# Refining a minibinder against a bacterial DUF1284 protein, swap by swap

An isoleucine sits between a glycine and a leucine near the end of a helix, its greasy, branched side chain beside a residue with no side chain at all. It belongs to the target, a bacterial DUF1284 domain-containing protein, for which a helical minibinder of 87 residues was the starting design.

Target sequence: MSYINLRPHHFLCIPGYKGYGYSKKFEVNMEKVIKSLTQGVNVKITLGNDDICEHCLSPNSSLCSQAYTEKLDSTVMGILGLKEGEVVDFQEKIDVLKKIMTPLAHQKICKQCVWMKKGLCADTFKK

Starting binder: MSEFERKAREILEDEGKTLEEVEIDLARLLLAVFVFEDDPEERRRKAERTMEVARRLERRFLEKGYDPKKVRITFRRYLDKARQVMQ

This is the structural model for those sequences.
């Protein structure tokens, strides 16, 4: 049985992904991860670098800053009741997020993220 | 009465909800705690209230005859996360 290793805050990022990223390699990898998740591959909740982070160009970017991303992870873990090492269904958790998340909450969680500041995530949880 | 407390009471008063529906309700309470409450004392109070709600819902579903293993696993994760805020 295979898993996608996914840190918690990426549950907020993946639904809004529009093909933009740090590099072409990052974009290709993100698309592979999304395809696997769409096909029903389960997620193992991971803290630290996950299957998306492997192609991050800048580990010290605002998305990759350890202190900030750890705070994002802790917030999403709290909201969804996740724990490290837990195997979960991706779409099940996204369905919960879609029912509870608002653009205001999403913006408040991700306010220091460069992609949120550029407005690229604004319609992710819009009704 | 605050919006948080109104919602907490509504969750407890609606005895017709499924286990999945109450999980969504708990996630909404925790959203208020983790994202919208910046005052540490209010965060702790809301976390305590969320734990109380989760504990009462757990008891309710156990009394209704739901599978005890599924019920306890479901509510334990929310109790653990709310408890972390109180520390």
């Amino acid at each position: 049985m295979s898993y996608i290793n996914l840190r918690p805050h990426h549950f907020l990022c993946i639904p809004g992904y529009k093909g933009y990223g740090y590099s072409k390699k990052f974009e290709v990898n993100m698309e592979k991860v999304i395809k696997s998740l769409t096909q029903g591959v389960n997620v193992k909740i991971t803290l630290g670098n996950d299957d998306i982070c492997e192609h991050c160009l800048s580990p010290n970017s605002s998305l990759c800053s350890q202190a900030y991303t750890e705070k994002l992870d802790s917030t999403v873990m709290g909201i969804l009741g996740l724990k490290e090492g837990e195997v979960v269904d991706f779409q099940e958790k996204i369905d919960v997020l879609k029912k509870i998340m608002t653009p205001l909450a999403h913006q408040k969680i991700c306010k220091q993220c460069v992609w949120m500041k550029k407005g690229l995530c604004a319609d992710t949880f819009k009704k | 009465m605050s919006e948080f407390e109104r919602k907490a009471r509504e969750i407890l008063e609606d005895e017709g909800k499924t286990l999945e529906e109450v999980e969504i309700d708990l996630a909404r309470l925790l959203l208020a705690v983790f994202v919208f409450e910046d005052d540490p004392e209010e965060r702790r109070r809301k976390a305590e209230r969320t734990m109380e709600v989760a504990r009462r819902l757990e008891r309710r579903f156990l009394e209704k005859g739901y599978d005890p293993k599924k019920v306890r696993i479901t509510f334990r994760r929310y109790l653990d996360k709310a408890r972390q805020v109180m520390q």

All structures and binding effects here came from computation, not experiment. Each round applied one or two swaps to the best design so far and was judged against it. The starting design could not be placed reliably on the target, so its contacts were unknown.

## Round 1: A27W

Ala27, in the binder's second helix, had no established partner when it became tryptophan. Predicted affinity decreased. The placement stayed uncertain, so no contact explained the loss, and the swap was dropped.

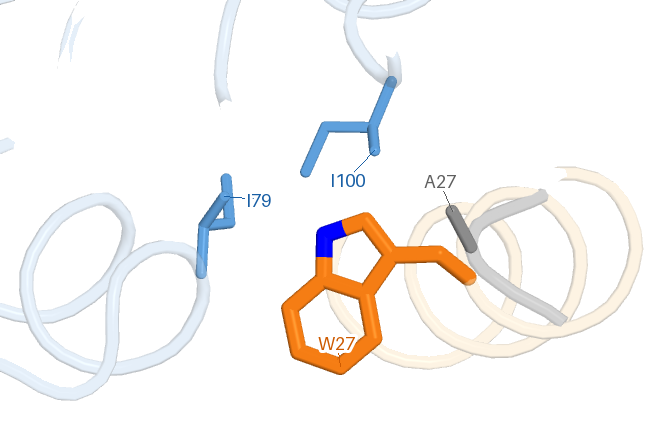
A27W near target Ile79 and Ile100, with the old binder laid onto the new pose, the old side chain gray, the new one orange and target residues blue. Dashes in these pictures mark polar contacts in a single prediction; some don't hold up in repeat predictions, and the text doesn't count them.

## Round 2: E23R

This swap reversed the charge of Glu23, another second-helix residue without known contacts. Predicted binding hardly moved, and the starting design stayed. Arg23 was modelled close to target Lys93, a pairing of positive charges unlikely to help.

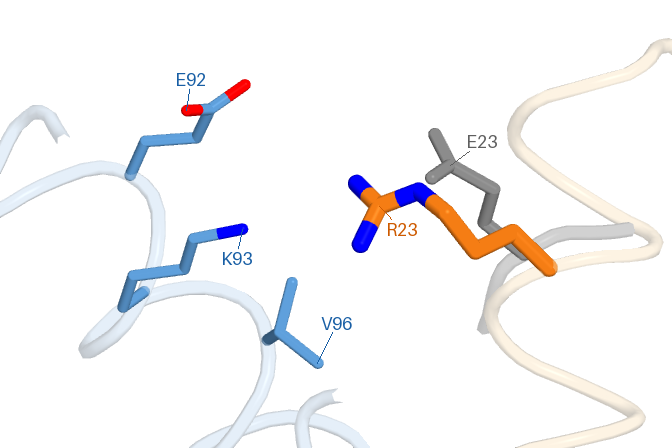
E23R with target Glu92, Lys93 and Val96.

## Round 3: L31F and Y78H

Leu31 in the binder's second helix and Tyr78 in its fourth changed together, neither having a known partner. The variant was predicted to bind more weakly and was discarded. Its position remained unclear, and neither swap could be singled out.

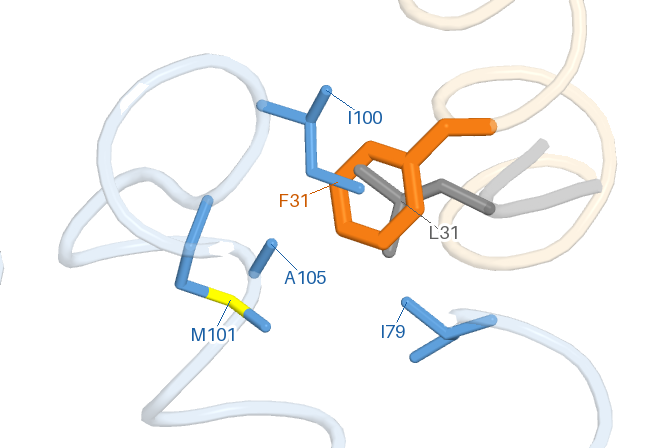
L31F with target Ile79, Ile100, Met101 and Ala105.

## Round 4: Y78I

Binder Tyr78, its contacts still unknown, traded its aromatic ring for isoleucine. A predicted loss followed, again without a dependable pose. Both variants lacking this tyrosine had fared worse, so it may have supported the binder's own fold. It stayed.

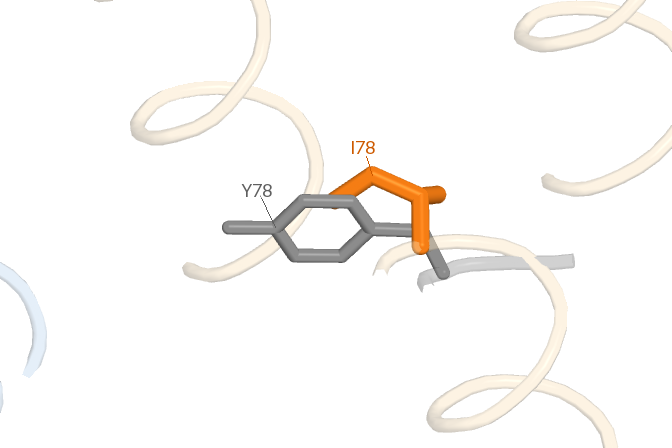
Y78I, with the old binder laid onto the new pose and no target residue close enough to draw.

## Round 5: R77Q

Arg77, in the binder's fourth helix and with no defined partner, became neutral glutamine. Predicted affinity was essentially unchanged, and arginine remained. With neither version reliably placed, the comparison said little about this position.

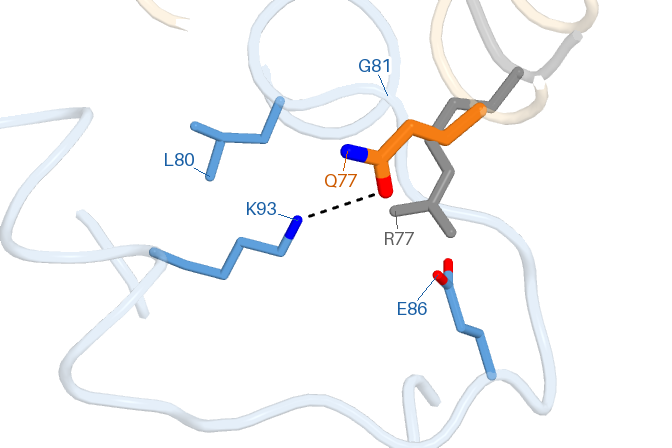
R77Q with target Leu80, Gly81, Glu86 and Lys93.

## Round 6: F34E

Phe34, a second-helix residue of unknown contacts, became glutamate. The result was a predicted gain, making this the best design so far.

The binder now had a credible pose, in which Glu34 only grazed target Thr75. So light a touch did not explain the gain, though a polar side chain plausibly suited the threonine's hydroxyl better than a greasy ring did.

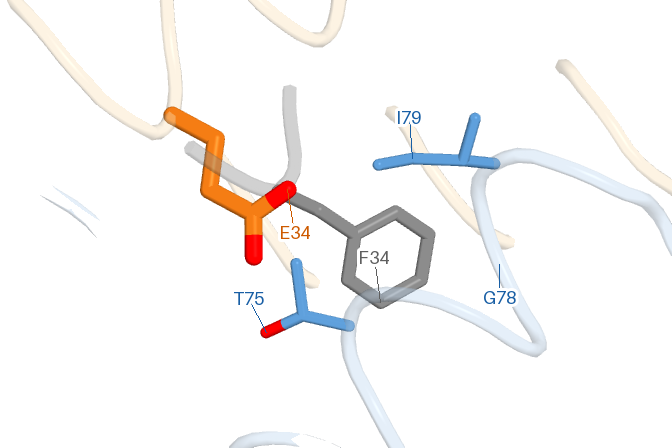
F34E with target Thr75, Gly78 and Ile79.

## Round 7: R28H and D38Y

Binder Arg28, in the second helix, had hydrogen-bonded to the backbone of target Lys99 and rested against Ile100. Asp38, in a binder loop, had formed a salt bridge with target Lys108. With both replaced, predicted affinity fell sharply and the pose became uncertain.

Histidine lacks arginine's reach and tyrosine lacks aspartate's charge, so either could have contributed. Neither was kept.

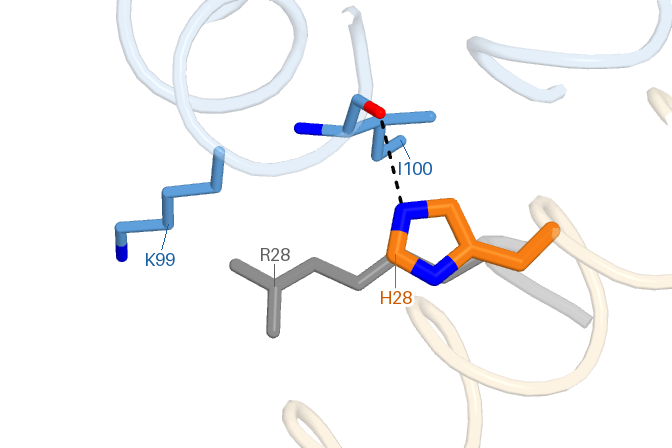
R28H with target Lys99 and Ile100.

## Round 8: R76E

Arg76, in the binder's fourth helix, had no lasting contact with the target before its charge was reversed. Predicted binding stayed level, and the swap was not adopted.

Glu76 found no partner either, which probably explained the tolerance. Elsewhere, binder Glu34 settled against target Thr75, while binder Arg77 lost a hydrogen bond to the backbone of target Ile79.

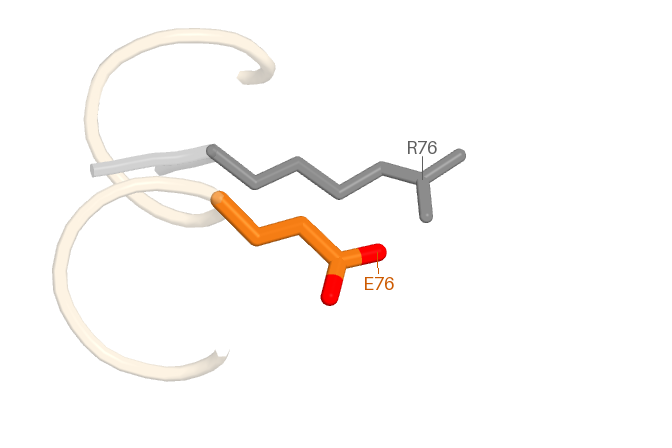
R76E, with no target residue near enough to draw.

## Round 9: A27P

Binder Ala27, now seen resting against target Ile100, became proline. This version was predicted to bind more weakly and could no longer be placed reliably. Proline cannot donate a backbone hydrogen bond and may have distorted the helix. Alanine stayed.

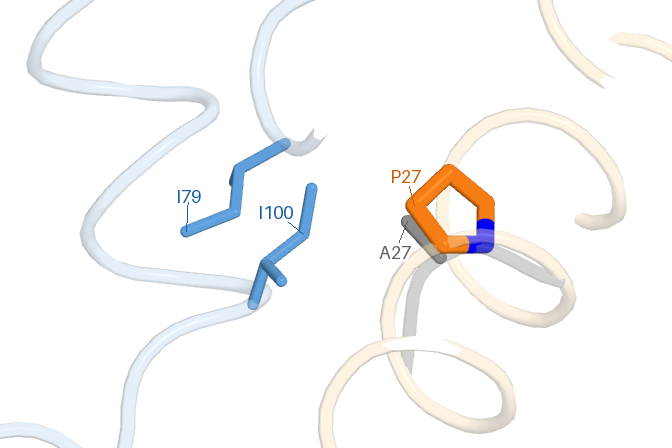
A27P with target Ile79 and Ile100.

## Round 10: I24F

Ile24, in the binder's second helix, had nestled against target Lys99 and Ile100. Phenylalanine brought a large predicted loss and was rejected. No trustworthy pose remained, suggesting that a broad, flat ring could not stand in for a compact, branched side chain, although both are hydrophobic.

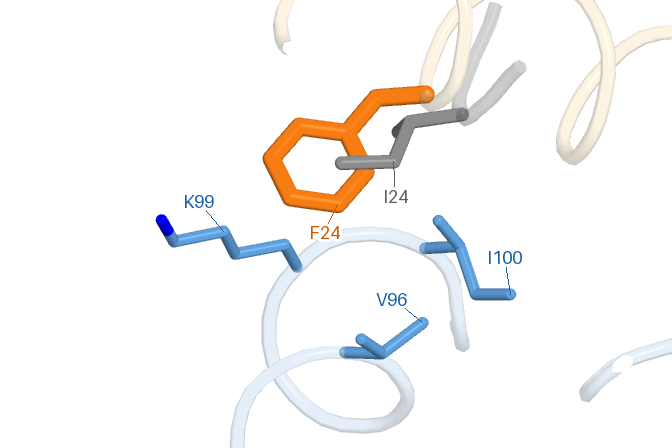
I24F with target Val96, Lys99 and Ile100.

## Round 11: D38W

Binder Asp38, the loop residue paired with target Lys108, became tryptophan. Predicted affinity decreased, the placement grew doubtful, and aspartate was retained. Both aromatic replacements here had appeared in losing designs, perhaps through added bulk or the missing charge.

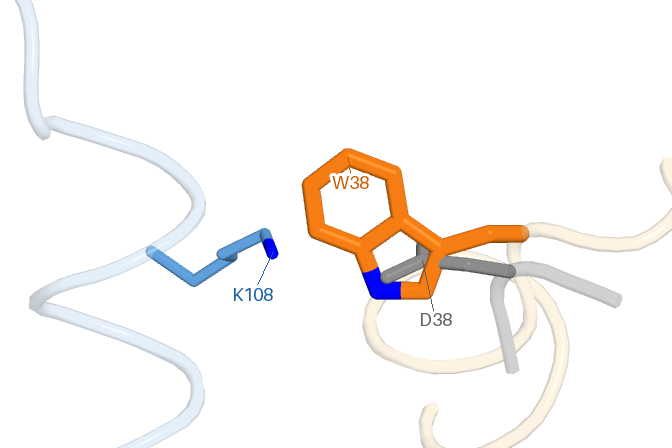
D38W with target Lys108.

## Round 12: K81F

Lys81, in the binder's fourth helix, had only brushed target Gly78. With phenylalanine there, the binder was predicted to bind much more tightly and became the best design so far.

The ring lay against target Gly78 and Ile79. Glycine leaves a stretch of backbone exposed, which a flat ring could plausibly cover while touching the neighboring isoleucine.

Binder Ala27 also reached target Ile79, and binder Glu34 pressed against target Thr75. Binder Arg77 moved its hydrogen bond from the target's Ile79 backbone to that of Gly81. The Asp38 bridge to target Lys108 disappeared, so it was apparently dispensable in this design.

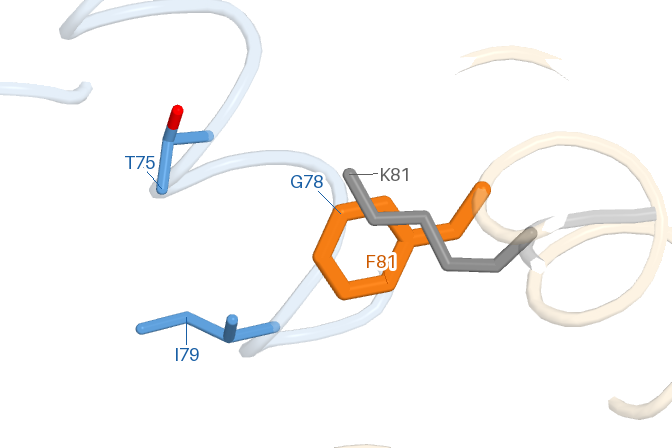
K81F with target Thr75, Gly78 and Ile79.

## Round 13: E23R

Binder Glu23, which held no persistent target contact, again became arginine. Predicted affinity increased, and the swap was carried forward.

Arg23 hydrogen-bonded to the backbone of target Gly78 and Ile79, and binder Ile24 picked up target Val96. Carbonyls near a helix end often lack partners, and arginine can donate to several at once. The same swap had made no difference in round 2, so its value probably depended on the pose established since.

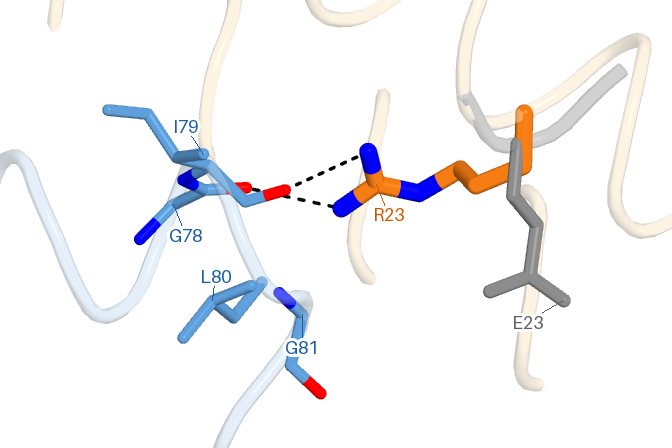
E23R with target Gly78, Ile79, Leu80 and Gly81.

## Round 14: A27M and L31V

Binder Ala27 had touched target Ile100, while Leu31, one turn along, lay against target Ile79 and Met101. Enlarging the first and shrinking the second gave a large predicted loss, and both were dropped.

Met27 touched both target isoleucines, but Val31 no longer reached Met101, and binder Glu34 lost its hydrogen bond and packing with target Thr75. In the binder's fourth helix, Phe81 gained Thr75, and Gln84 traded packing for a hydrogen bond with target Ser74. The pair may have shifted how the helices sat.

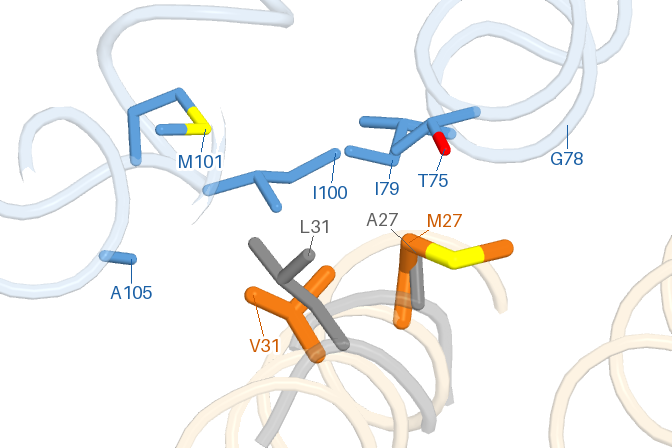
L31V and A27M with target Thr75, Ile79, Ile100 and Met101.

## Round 15: E20Y and R77Q

Binder Glu20, in the second helix, had skimmed target Val96. Binder Arg77 had leaned on target Gly81, hydrogen-bonded to its backbone and formed a salt bridge with target Glu86. After both swaps, predicted affinity dropped steeply and no reliable pose survived, so neither was kept.

Losing the salt bridge was a plausible cause. However, R77Q alone had been neutral in the poorly placed starting design, and Tyr20 could also have been responsible.

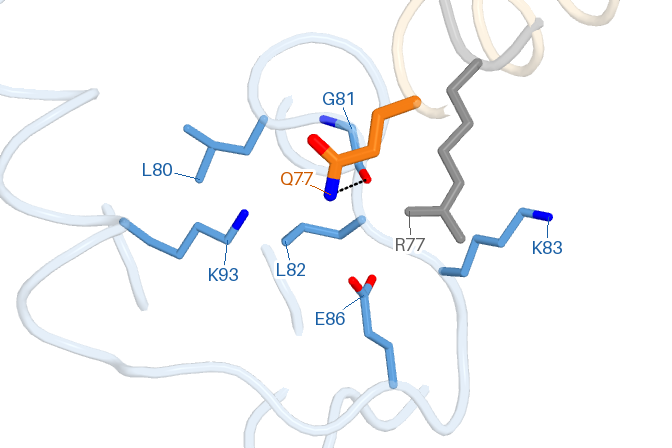
R77Q with target Gly81, Lys83 and Glu86.

## Round 16: A27F

Binder Ala27, still against target Ile100, became phenylalanine. The variant was predicted to bind far more weakly, lacked a dependable placement and was discarded. Every design with a larger residue here had lost ground, suggesting little room between the helix and the target.

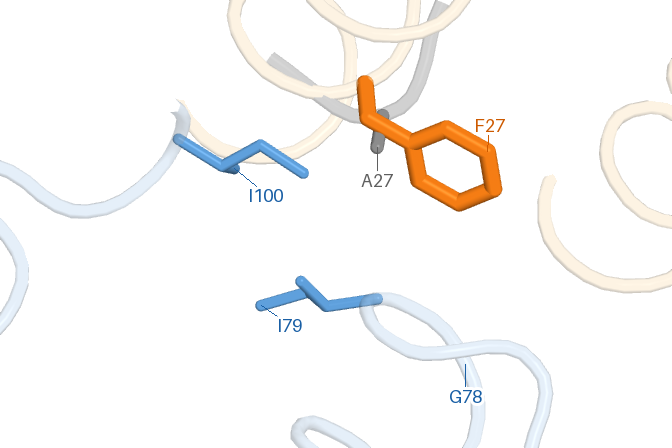
A27F with target Gly78, Ile79 and Ile100.

## Round 17: F36M

Phe36, in the binder's second helix, had lain against target Leu104, Ala105 and Lys108. Methionine produced a large predicted loss, so phenylalanine stayed.

Met36 touched the same residues. Elsewhere in the binder, Leu31 gained target Ala105 and Tyr78 hydrogen-bonded to the target's Ile79 backbone, while Arg23 lost its bond to that backbone and Ile24 left target Val96. These changes did not clearly account for so large a drop, though a rigid ring may have braced the helix better than a flexible chain.

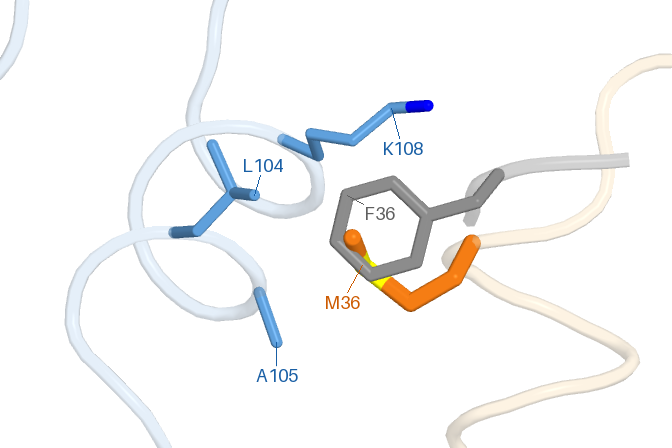
F36M with target Leu104, Ala105 and Lys108.

## Round 18: R28K and L57E

Binder Arg28 had touched target Ile100 and hydrogen-bonded to the Lys99 backbone, whereas Leu57, in the binder's third helix, had no regular target contact. Together the swaps gave a predicted gain and were kept.

Lys28 stayed against Ile100 but gave up the hydrogen bond, binder Ile24 added a contact with Ile100, and Glu57 found no partner. Slimmer lysine may have let the helix settle, or glutamate may have acted through the binder's fold. Neither swap was tested alone.

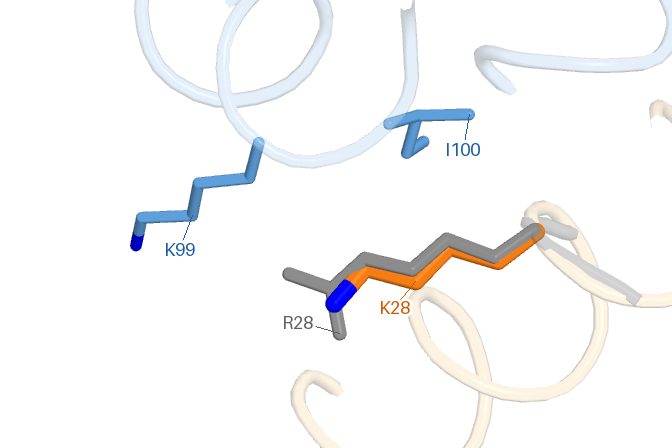
R28K with target Lys99 and Ile100.

## The overall best design

Round 18 gave the best design, carrying E23R, R28K, F34E, L57E and K81F. It had a confidently modelled interface and was predicted to bind much more tightly than the start.

Final binder: MSEFERKAREILEDEGKTLEEVRIDLAKLLLAVEVFEDDPEERRRKAERTMEVARREERRFLEKGYDPKKVRITFRRYLDFARQVMQ

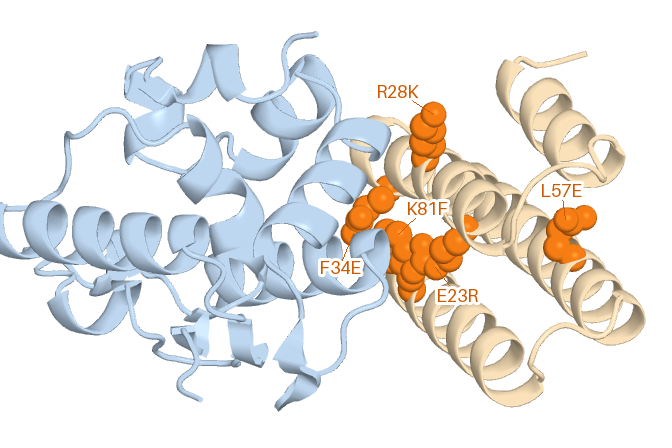
The final complex, with the target pale blue, the binder pale orange and side chains that differ from the start as orange spheres.

## What this target wants from a binder

The predictions favor a closely fitted hydrophobic center. On the binder's second helix, branched Ile24 met target Val96, Lys99 and Ile100, small Ala27 and the long stem of Lys28 met Ile100, and Leu31 reached Ile79 and Met101. Val35 and aromatic Phe36 covered the target around Ala105 and Lys108. From the fourth helix, a flat ring at binder position 81 over target Gly78 and Ile79 gave the largest predicted gain.

Around that center, the predictions favor polar side chains with matching partners. Binder Arg23 bonded to the backbone of target Gly78 and Ile79, binder Glu34 to target Lys71 and Thr75, and binder Arg77 to target Gly81 and Glu86. Binder Gln84 added a backbone hydrogen bond to target Ser74.

They disfavor bulk or proline at binder position 27, phenylalanine at 24, methionine at 36 and, on earlier designs, aromatic rings at 38 or replacement of Tyr78. Shortening Leu31 or neutralizing Arg77 also looked risky, though those predicted losses came only from paired swaps.